A phenylalanine at the end of a long, greasy helix is the landmark of this site on a DUF1573 domain-containing protein from Algoriphagus. The binder, a minibinder of 94 residues in three helices, lies along that target helix and reaches across to a neighboring set of strands. Every structure and every change in binding described here is calculated from predicted interfaces, and none is measured.

Target sequence: MKKYYSYLFFALSVLLLSYAIYHRFFKDDIYDPLEGVELTTVSISKRNINLGEVGKREEARGEFFVKNTGSNDLIITNVEVSCTCSSAALLDNKISPNDSISIKVNYNKKLPSYFYSDVLVHGNFPGSPEILSFEGIYNGNDLESPD

Starting binder: HSENFFKKILKLIEKELDIQINIVKSIKSKKERKKRKKIVEEDLKLEEKVQMEILRKLKKRLKHDSKKERDVDEIRKILKSKFKRAKKILKYVD

Backbone model:
């Protein structure tokens, strides 16, 4: 493979970032779904889940806990997963002060693979989004043994 | 449409990183694949460093506008996450 392909990818990435900056800050098209909502603070004890190897697909799951440490309600406006190989579920999007909510994630493909997904949690807190990671290796041992 | 065009651009950056990884995965020779993997690993580190520097300089220019400064921090977090993901996936290529 020729090294100028690396230069092309590098140049494209810089141009895309520059274009994103231009649109974000100079086209002035910012929509804020949290306008008028008072901020709170959050605590997340475990931001990175690495399951290692898992032999059963139902074990390829994890759980993140988000605690509202502020004095206002925590409003989670979106939970994004960066890979279609994983899914995330949230029971409620409004969390009272001192309460916690779990975000459950799972690997959702049938084939054995290494998987890595970011889980982006958007809400009314400084440093939004919080970025969590979920990774592991589904090795498919349960496909060889039908029980 | 309420879709943020800015988010689409960030997804294109992620796709570009995935293309670099897939090129490595497509090499059939194990020896050549390992050689290309090391090259791409170093290229991703350099690309991340340059993009983080661009954002650091932008943040300094927006220092007195706290809303825009937080937006730069949001972009930095998302972009750093995309590079972390790419490096992790590439590490597991045989």
């Amino acid at each position: 493979m020729k090294k100028y392909y690396s230069y092309l990818f590098f140049a494209l990435s810089v141009l895309l970032l520059s274009y994103a900056i231009y649109h974000r800050f100079f086209k002035d098209d910012i929509y804020d779904p949290l306008e008028g909502v008072e901020l709170t603070t959050v605590s997340i004890s475990k931001r990175n889940i690495n399951l290692g190897e898992v032999g059963k697909r139902e074990e390829a799951r994890g759980e993140f806990f988000v605690k509202n440490t502020g004095s206002n309600d925590l409003i989670i406006t979106n939970v994004e997963v960066s890979c279609t190989c994983s899914s995330a579920a949230l029971l409620d999007n409004k969390i009272s002060p001192n309460d916690s909510i779990s975000i459950k994630v799972n690997y959702n493909k049938k084939l054995p693979s290494y998987f890595y997904s970011d889980v982006l949690v958007h809400g009314n807190f400084p440093g939004s989004p919080e970025i969590l990671s979920f990774e592991g290796i589904y090795n498919g041992n349960d496909l060889e043994s039908p029980d | 449409h309420s879709e943020n065009f800015f988010k689409k651009i960030l997804k294109l950056i992620e796709k570009e990183l995935d293309i670099q990884i897939n090129i490595v995965k497509s090499i059939k020779s194990k020896k050549e694949r390992k050689k290309r993997k090391k090259i791409v690993e170093e290229d991703l580190k350099l690309e991340e460093k340059v993009q983080m520097e661009i954002l650091r300089k932008l943040k300094k220019r927006l220092k007195h506008d706290s809303k825009k400064e937080r937006d730069v921090d949001e972009i930095r977090k998302i972009l750093k996450s995309k590079f972390k993901r790419a490096k992790k996936i590439l590490k597991y290529v045989d």

The landmark is target F25, surrounded at the outset by binder L58, L62, K68, V72 and I75. Each round makes substitutions in the template, the best design so far, and is judged against it.

What does D43N/Q51H do to the starting design? Binder D43 hydrogen-bonds to target S6, while Q51 hydrogen-bonds to the side chain and backbone of target S13 and rests against L17.

The pair is predicted to be helpful, and it becomes the template. N43 keeps its bond and also packs against target S6. H51 preserves the bonds to target S13 and lies against S13, V14 and L17. Neutral polar side chains that both bond and pack probably suit serines set in a hydrophobic helix, though the two substitutions share the credit.

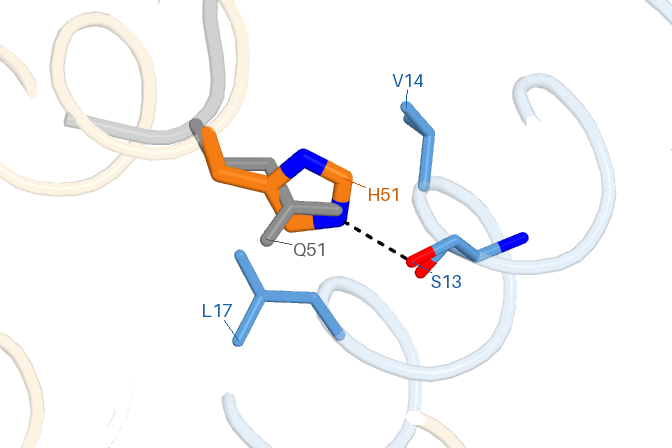
Binder Q51H beside target S13, V14 and L17, with the old side chain in gray, the new one in orange and target residues in blue. Throughout, dashed lines are the polar contacts of just the one model drawn; the text goes by what most predictions agree on, which may be fewer bonds.

How does S81A fare on its own? Binder S81, in the third helix, hydrogen-bonds to target D118 and touches I131.

This substitution is expected to enhance affinity and is carried forward. A81 gives up the hydrogen bond but stays against target I131. A small nonpolar group may suit that neighbor better than a hydroxyl, whose bond may not repay the cost of shedding water.

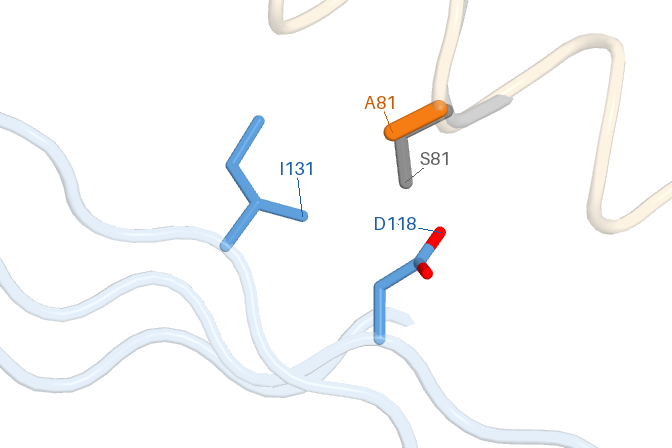
Binder S81A with target D118 and I131.

What happens with E14N/A81S? Binder E14 sits against target S82, close to the like charge of D118, and A81 touches target I131.

The combination is predicted to be severely damaging, and the template stands. The model finds no reliable way to place this binder. Since the design from the first round docks with S81, suspicion falls on N14. The contacts do not explain why, as removing a repulsive charge would ordinarily help.

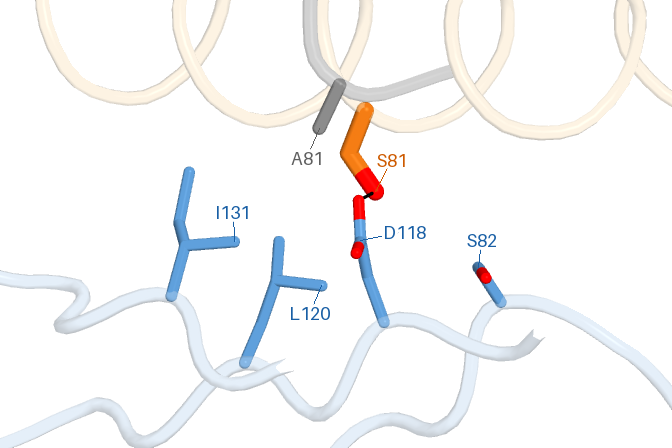
Binder A81S among target S82, D118, L120 and I131.

How does the first helix respond to I9Y/Q20R? Binder I9 nestles against target L16 and A20, and Q20 lies on target F9.

The pair is computed to be highly unfavorable and is dropped. With no trustworthy binding mode, there are no new contacts to read. Tyrosine may be too bulky where the helices meet closely, or arginine may sit poorly beside target F9.

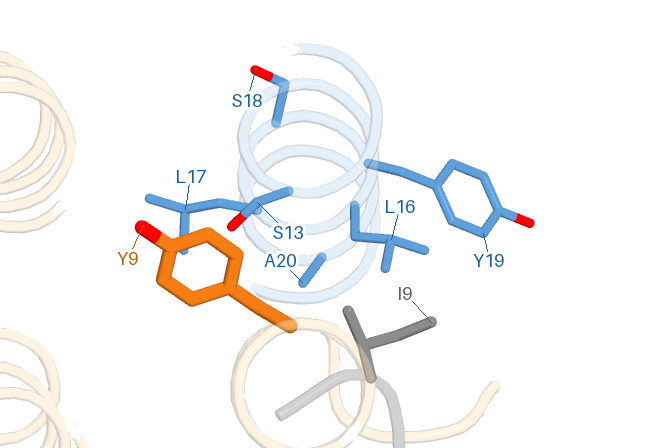
Binder I9Y, laid onto the earlier design's pose, with target residues including L16, Y19 and A20.

What about K68Y/I75D/I78Y/A81I, all in the third helix? Binder K68 and I75 flank target F25, I78 covers target L120 and P129, and A81 meets target I131.

This set is predicted to be strongly deleterious, so the template is unchanged. The variant cannot be docked with confidence. Aspartate would put a charge beside the F25 ring, and the larger residues at 78 and 81 could crowd the target's strands, but no single cause is isolated.

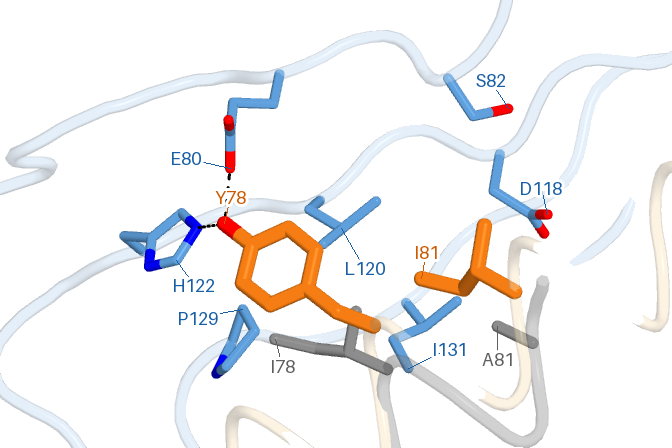
Binder I78Y and A81I facing target residues including L120, P129 and I131.

Where does K7R/I19L/Y92H lead? Binder K7 only grazes target H122, I19 touches target F9, and Y92 lies against target Y114 and I137.

Together these are predicted to be advantageous, and all three enter the template. R7 forms a salt bridge with target E80 and both hydrogen-bonds to and packs against H122. L19 stays on target F9, while H92 keeps Y114 and lets go of I137. Arginine's broad, flat charged group is the likeliest source of the gain, although it is not tested alone.

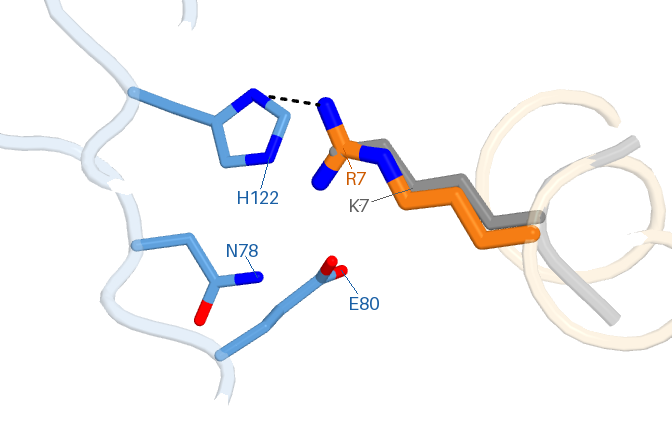
Binder K7R near target N78, E80 and H122.

Does the added hydroxyl of F6Y matter? Binder F6 rests against target A20 and R24.

It is predicted to be neutral and is not adopted. Y6 touches the same residues and makes no new bond to the target, which suggests that the ring does the work.

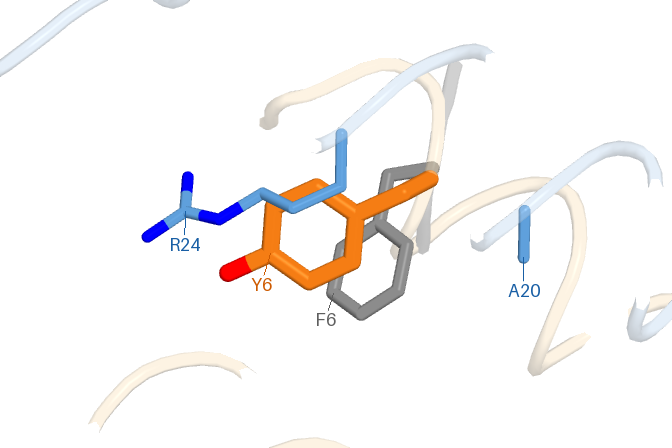
Binder F6Y with target A20 and R24.

What comes of N22E/K35E/I75M/I89L? Binder N22 and K35 have no lasting contact with the target, I75 touches target F25, and I89 just brushes target Y114 and Y116.

The group is predicted to be beneficial and forms the new template. M75 now lies along target R24, and L89 settles against target Y114, while neither glutamate holds a steady contact. Elsewhere, binder F6 loses target A20 and binder D71 loses target F25. Flexible methionine and the different branching of leucine may fit these surfaces better, though the added negative charge could also contribute.

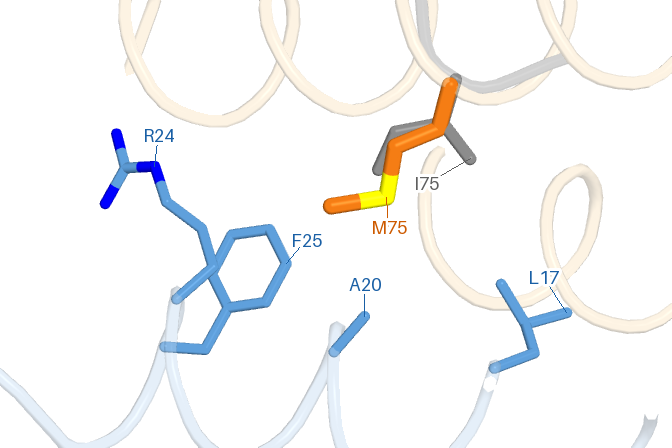
Binder I75M among target L17, A20, R24 and F25.

How does F6Y/R36M/K82L compare? Binder F6 now touches target R24, and R36 lies on target K2 and hydrogen-bonds to its backbone. Binder K82 skims target S82, D118 and L120.

This round is expected to reduce affinity and is set aside. Y6 reaches target A20 and R24, M36 packs against target K2 and Y5 without the hydrogen bond, and L82 scarcely meets target D118. Because F6Y alone makes little difference, the likelier costs are the lost backbone bond or the removal of a positive charge near D118.

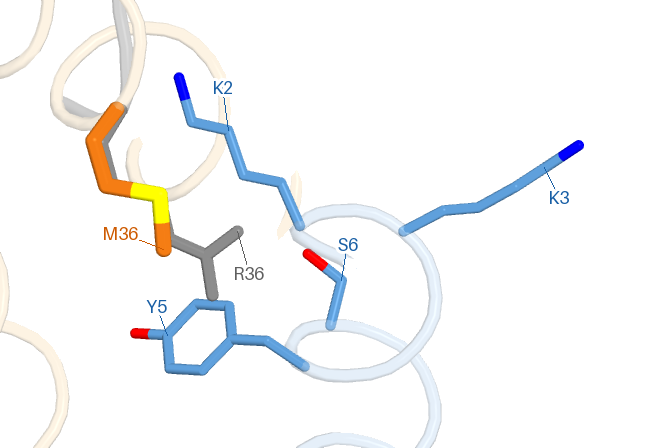
Binder R36M with target K2, K3, Y5 and S6.

What is the effect of K11A/E16M/V50L/L79R? Binder K11 lies against target E80, E16 against target F9, V50 against target F10 and L79 against target L17.

The set is predicted to be very harmful, and none of it is kept. M16 spreads over target F9, L12 and S13, and L50 adds target V14, but A11 and R79 make no stable contact. Binder R7 also stops packing on target H122, and binder E14 leaves target S82. The extra hydrophobic contact apparently cannot offset a loosened hold on the strands, or a charge in place of the leucine beside target L17.

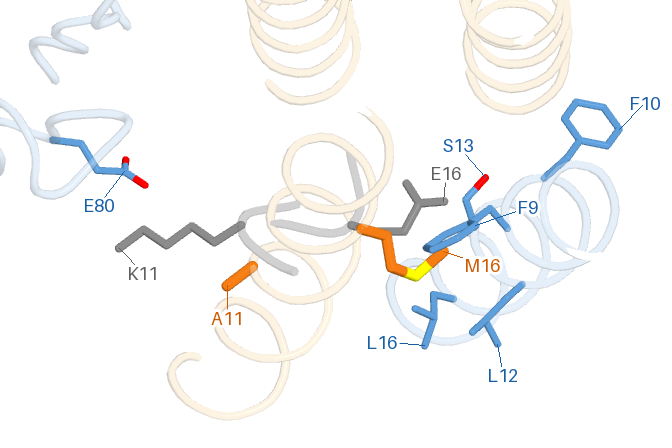
Binder E16M and K11A with target residues including F9, L12, S13 and E80.

What follows from F5E/I9T/E14R? Binder F5 leans on target Y19 and H23, I9 on target L16, Y19 and A20, and E14 on target S82, near D118.

These substitutions are computed to be unfavorable, leaving the template as it is. E5 hydrogen-bonds to target Y19 and still touches H23, T9 keeps the same neighbors, and R14 stays on target S82 without the charge repulsion. Binder I13 and H51, however, lose target L17 and V14 respectively. Polar groups at 5 and 9 probably cover this nonpolar face less well, though R14 may share the blame.

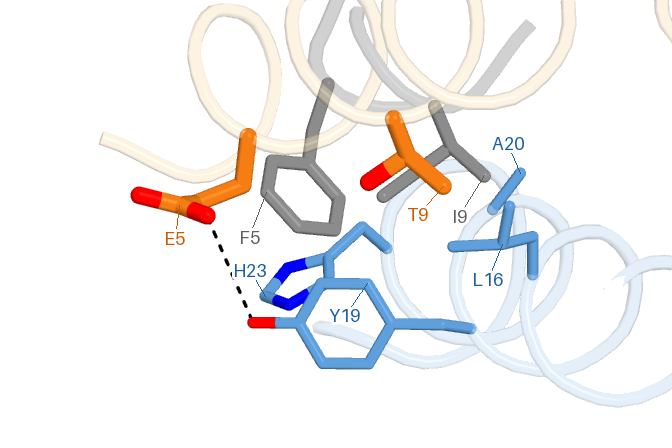
Binder I9T and F5E against target L16, Y19, A20 and H23.

What does I39R/I54L/L55P/E74D bring? Binder I39 hardly reaches target S6, I54 and L55 both touch target L17, and E74 rests on target P129.

The combination is predicted to be tolerated, with no clear gain, and is not carried forward. The binder shifts position: L54 meets target S18, I21 and Y22, P55 meets I21, and D74 meets H122, while R39 finds no steady partner. Contacts gained and lost seem to cancel, even with a proline that would normally strain a helix.

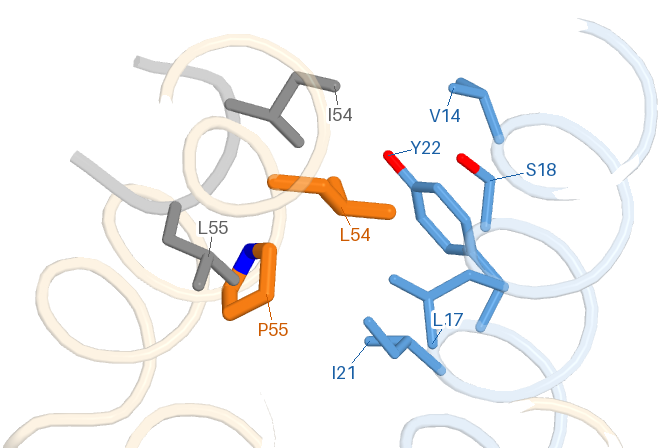
Binder I54L and L55P with target V14, L17, S18, I21 and Y22.

Does H1S, at the binder's very tip, change anything? Binder H1 makes only glancing contact with target Y31.

The substitution is predicted to be harmless but no improvement, so the template keeps histidine. S1 has no consistent contact, and there was probably little to lose.

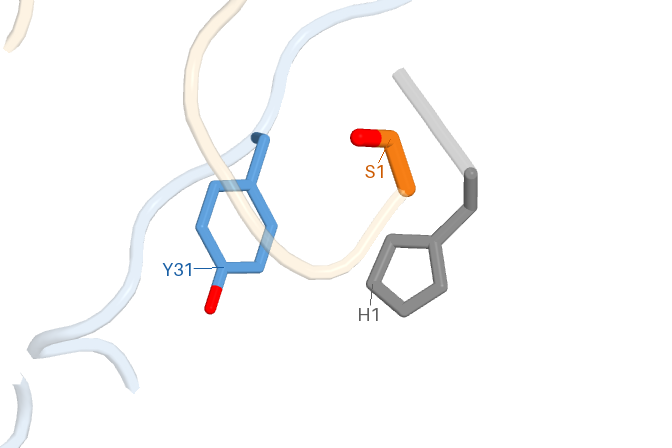
Binder H1S near target Y31.

How does F6Y behave alone in the present template? Here binder F6 packs against target R24 only.

The change is predicted to be neutral, and phenylalanine stays. Y6 adds a contact with target A20 to no evident benefit, so either ring seems to serve.

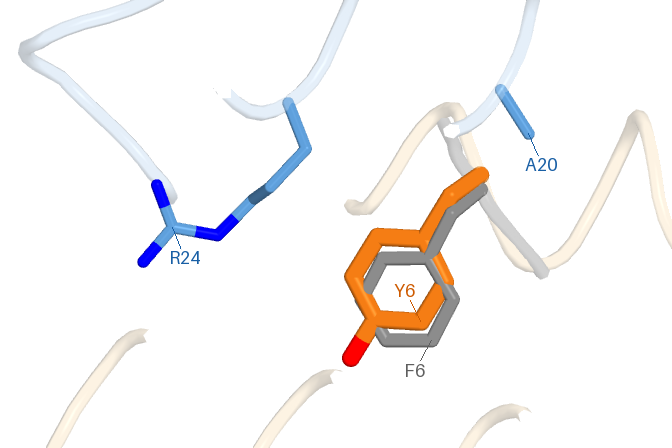
Binder F6Y beside target A20 and R24.

And what of R7G/K11Y? Binder R7 packs against and hydrogen-bonds to target H122, and K11 lies on target E80.

This pair is predicted to be deleterious and is discarded. Neither G7 nor Y11 keeps hold of the target, and binder M75 slips off target R24. Long, positive side chains probably suit the patch around E80 and H122, and glycine may also weaken the binder's helix.

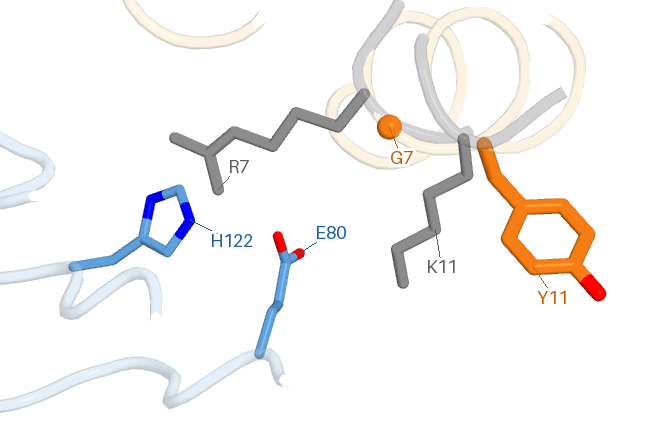
Binder R7G and K11Y with target E80 and H122.

The best design overall is the template from round eight, carrying K7R/I19L/N22E/K35E/D43N/Q51H/I75M/S81A/I89L/Y92H. Its modelled interface is confident, and it is predicted to bind far better than the starting binder.

Final binder: HSENFFRKILKLIEKELDLQIEIVKSIKSKKERKERKKIVEENLKLEEKVHMEILRKLKKRLKHDSKKERDVDEMRKILKAKFKRAKKLLKHVD

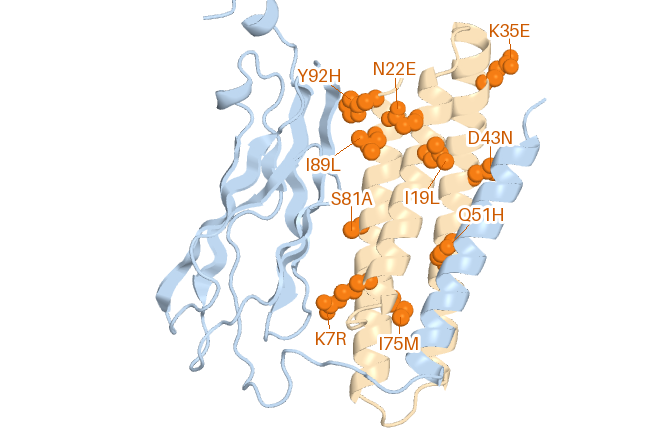
The whole final complex, with the target in pale blue, the binder in pale orange and side chains that differ from the start as orange spheres.

What, then, does this target want from a binder? The predictions favor nonpolar cover along its helix: binder F5 and I9 around target Y19, I13, I54, L55 and L79 around L17, and L58, L62 and V72 around F25. Target R24 takes an aromatic ring at binder position 6, methionine at 75 and a salt bridge from D71. Polar side chains belong where they have partners, with binder N43 at target S6, H51 at S13 and R36 at the backbone of K2.

On the target's strands, the predictions favor long basic residues at binder positions 7 and 11, small alanine at 81, isoleucine at 78 over L120 and P129, and leucine at 89 against Y114. They weigh against asparagine at binder 14 and, on the evidence of combined substitutions only, against bulk at 9, 78 or 81, charge at 5, 75 or 79, and loss of the basic residues at 7, 11 or 36.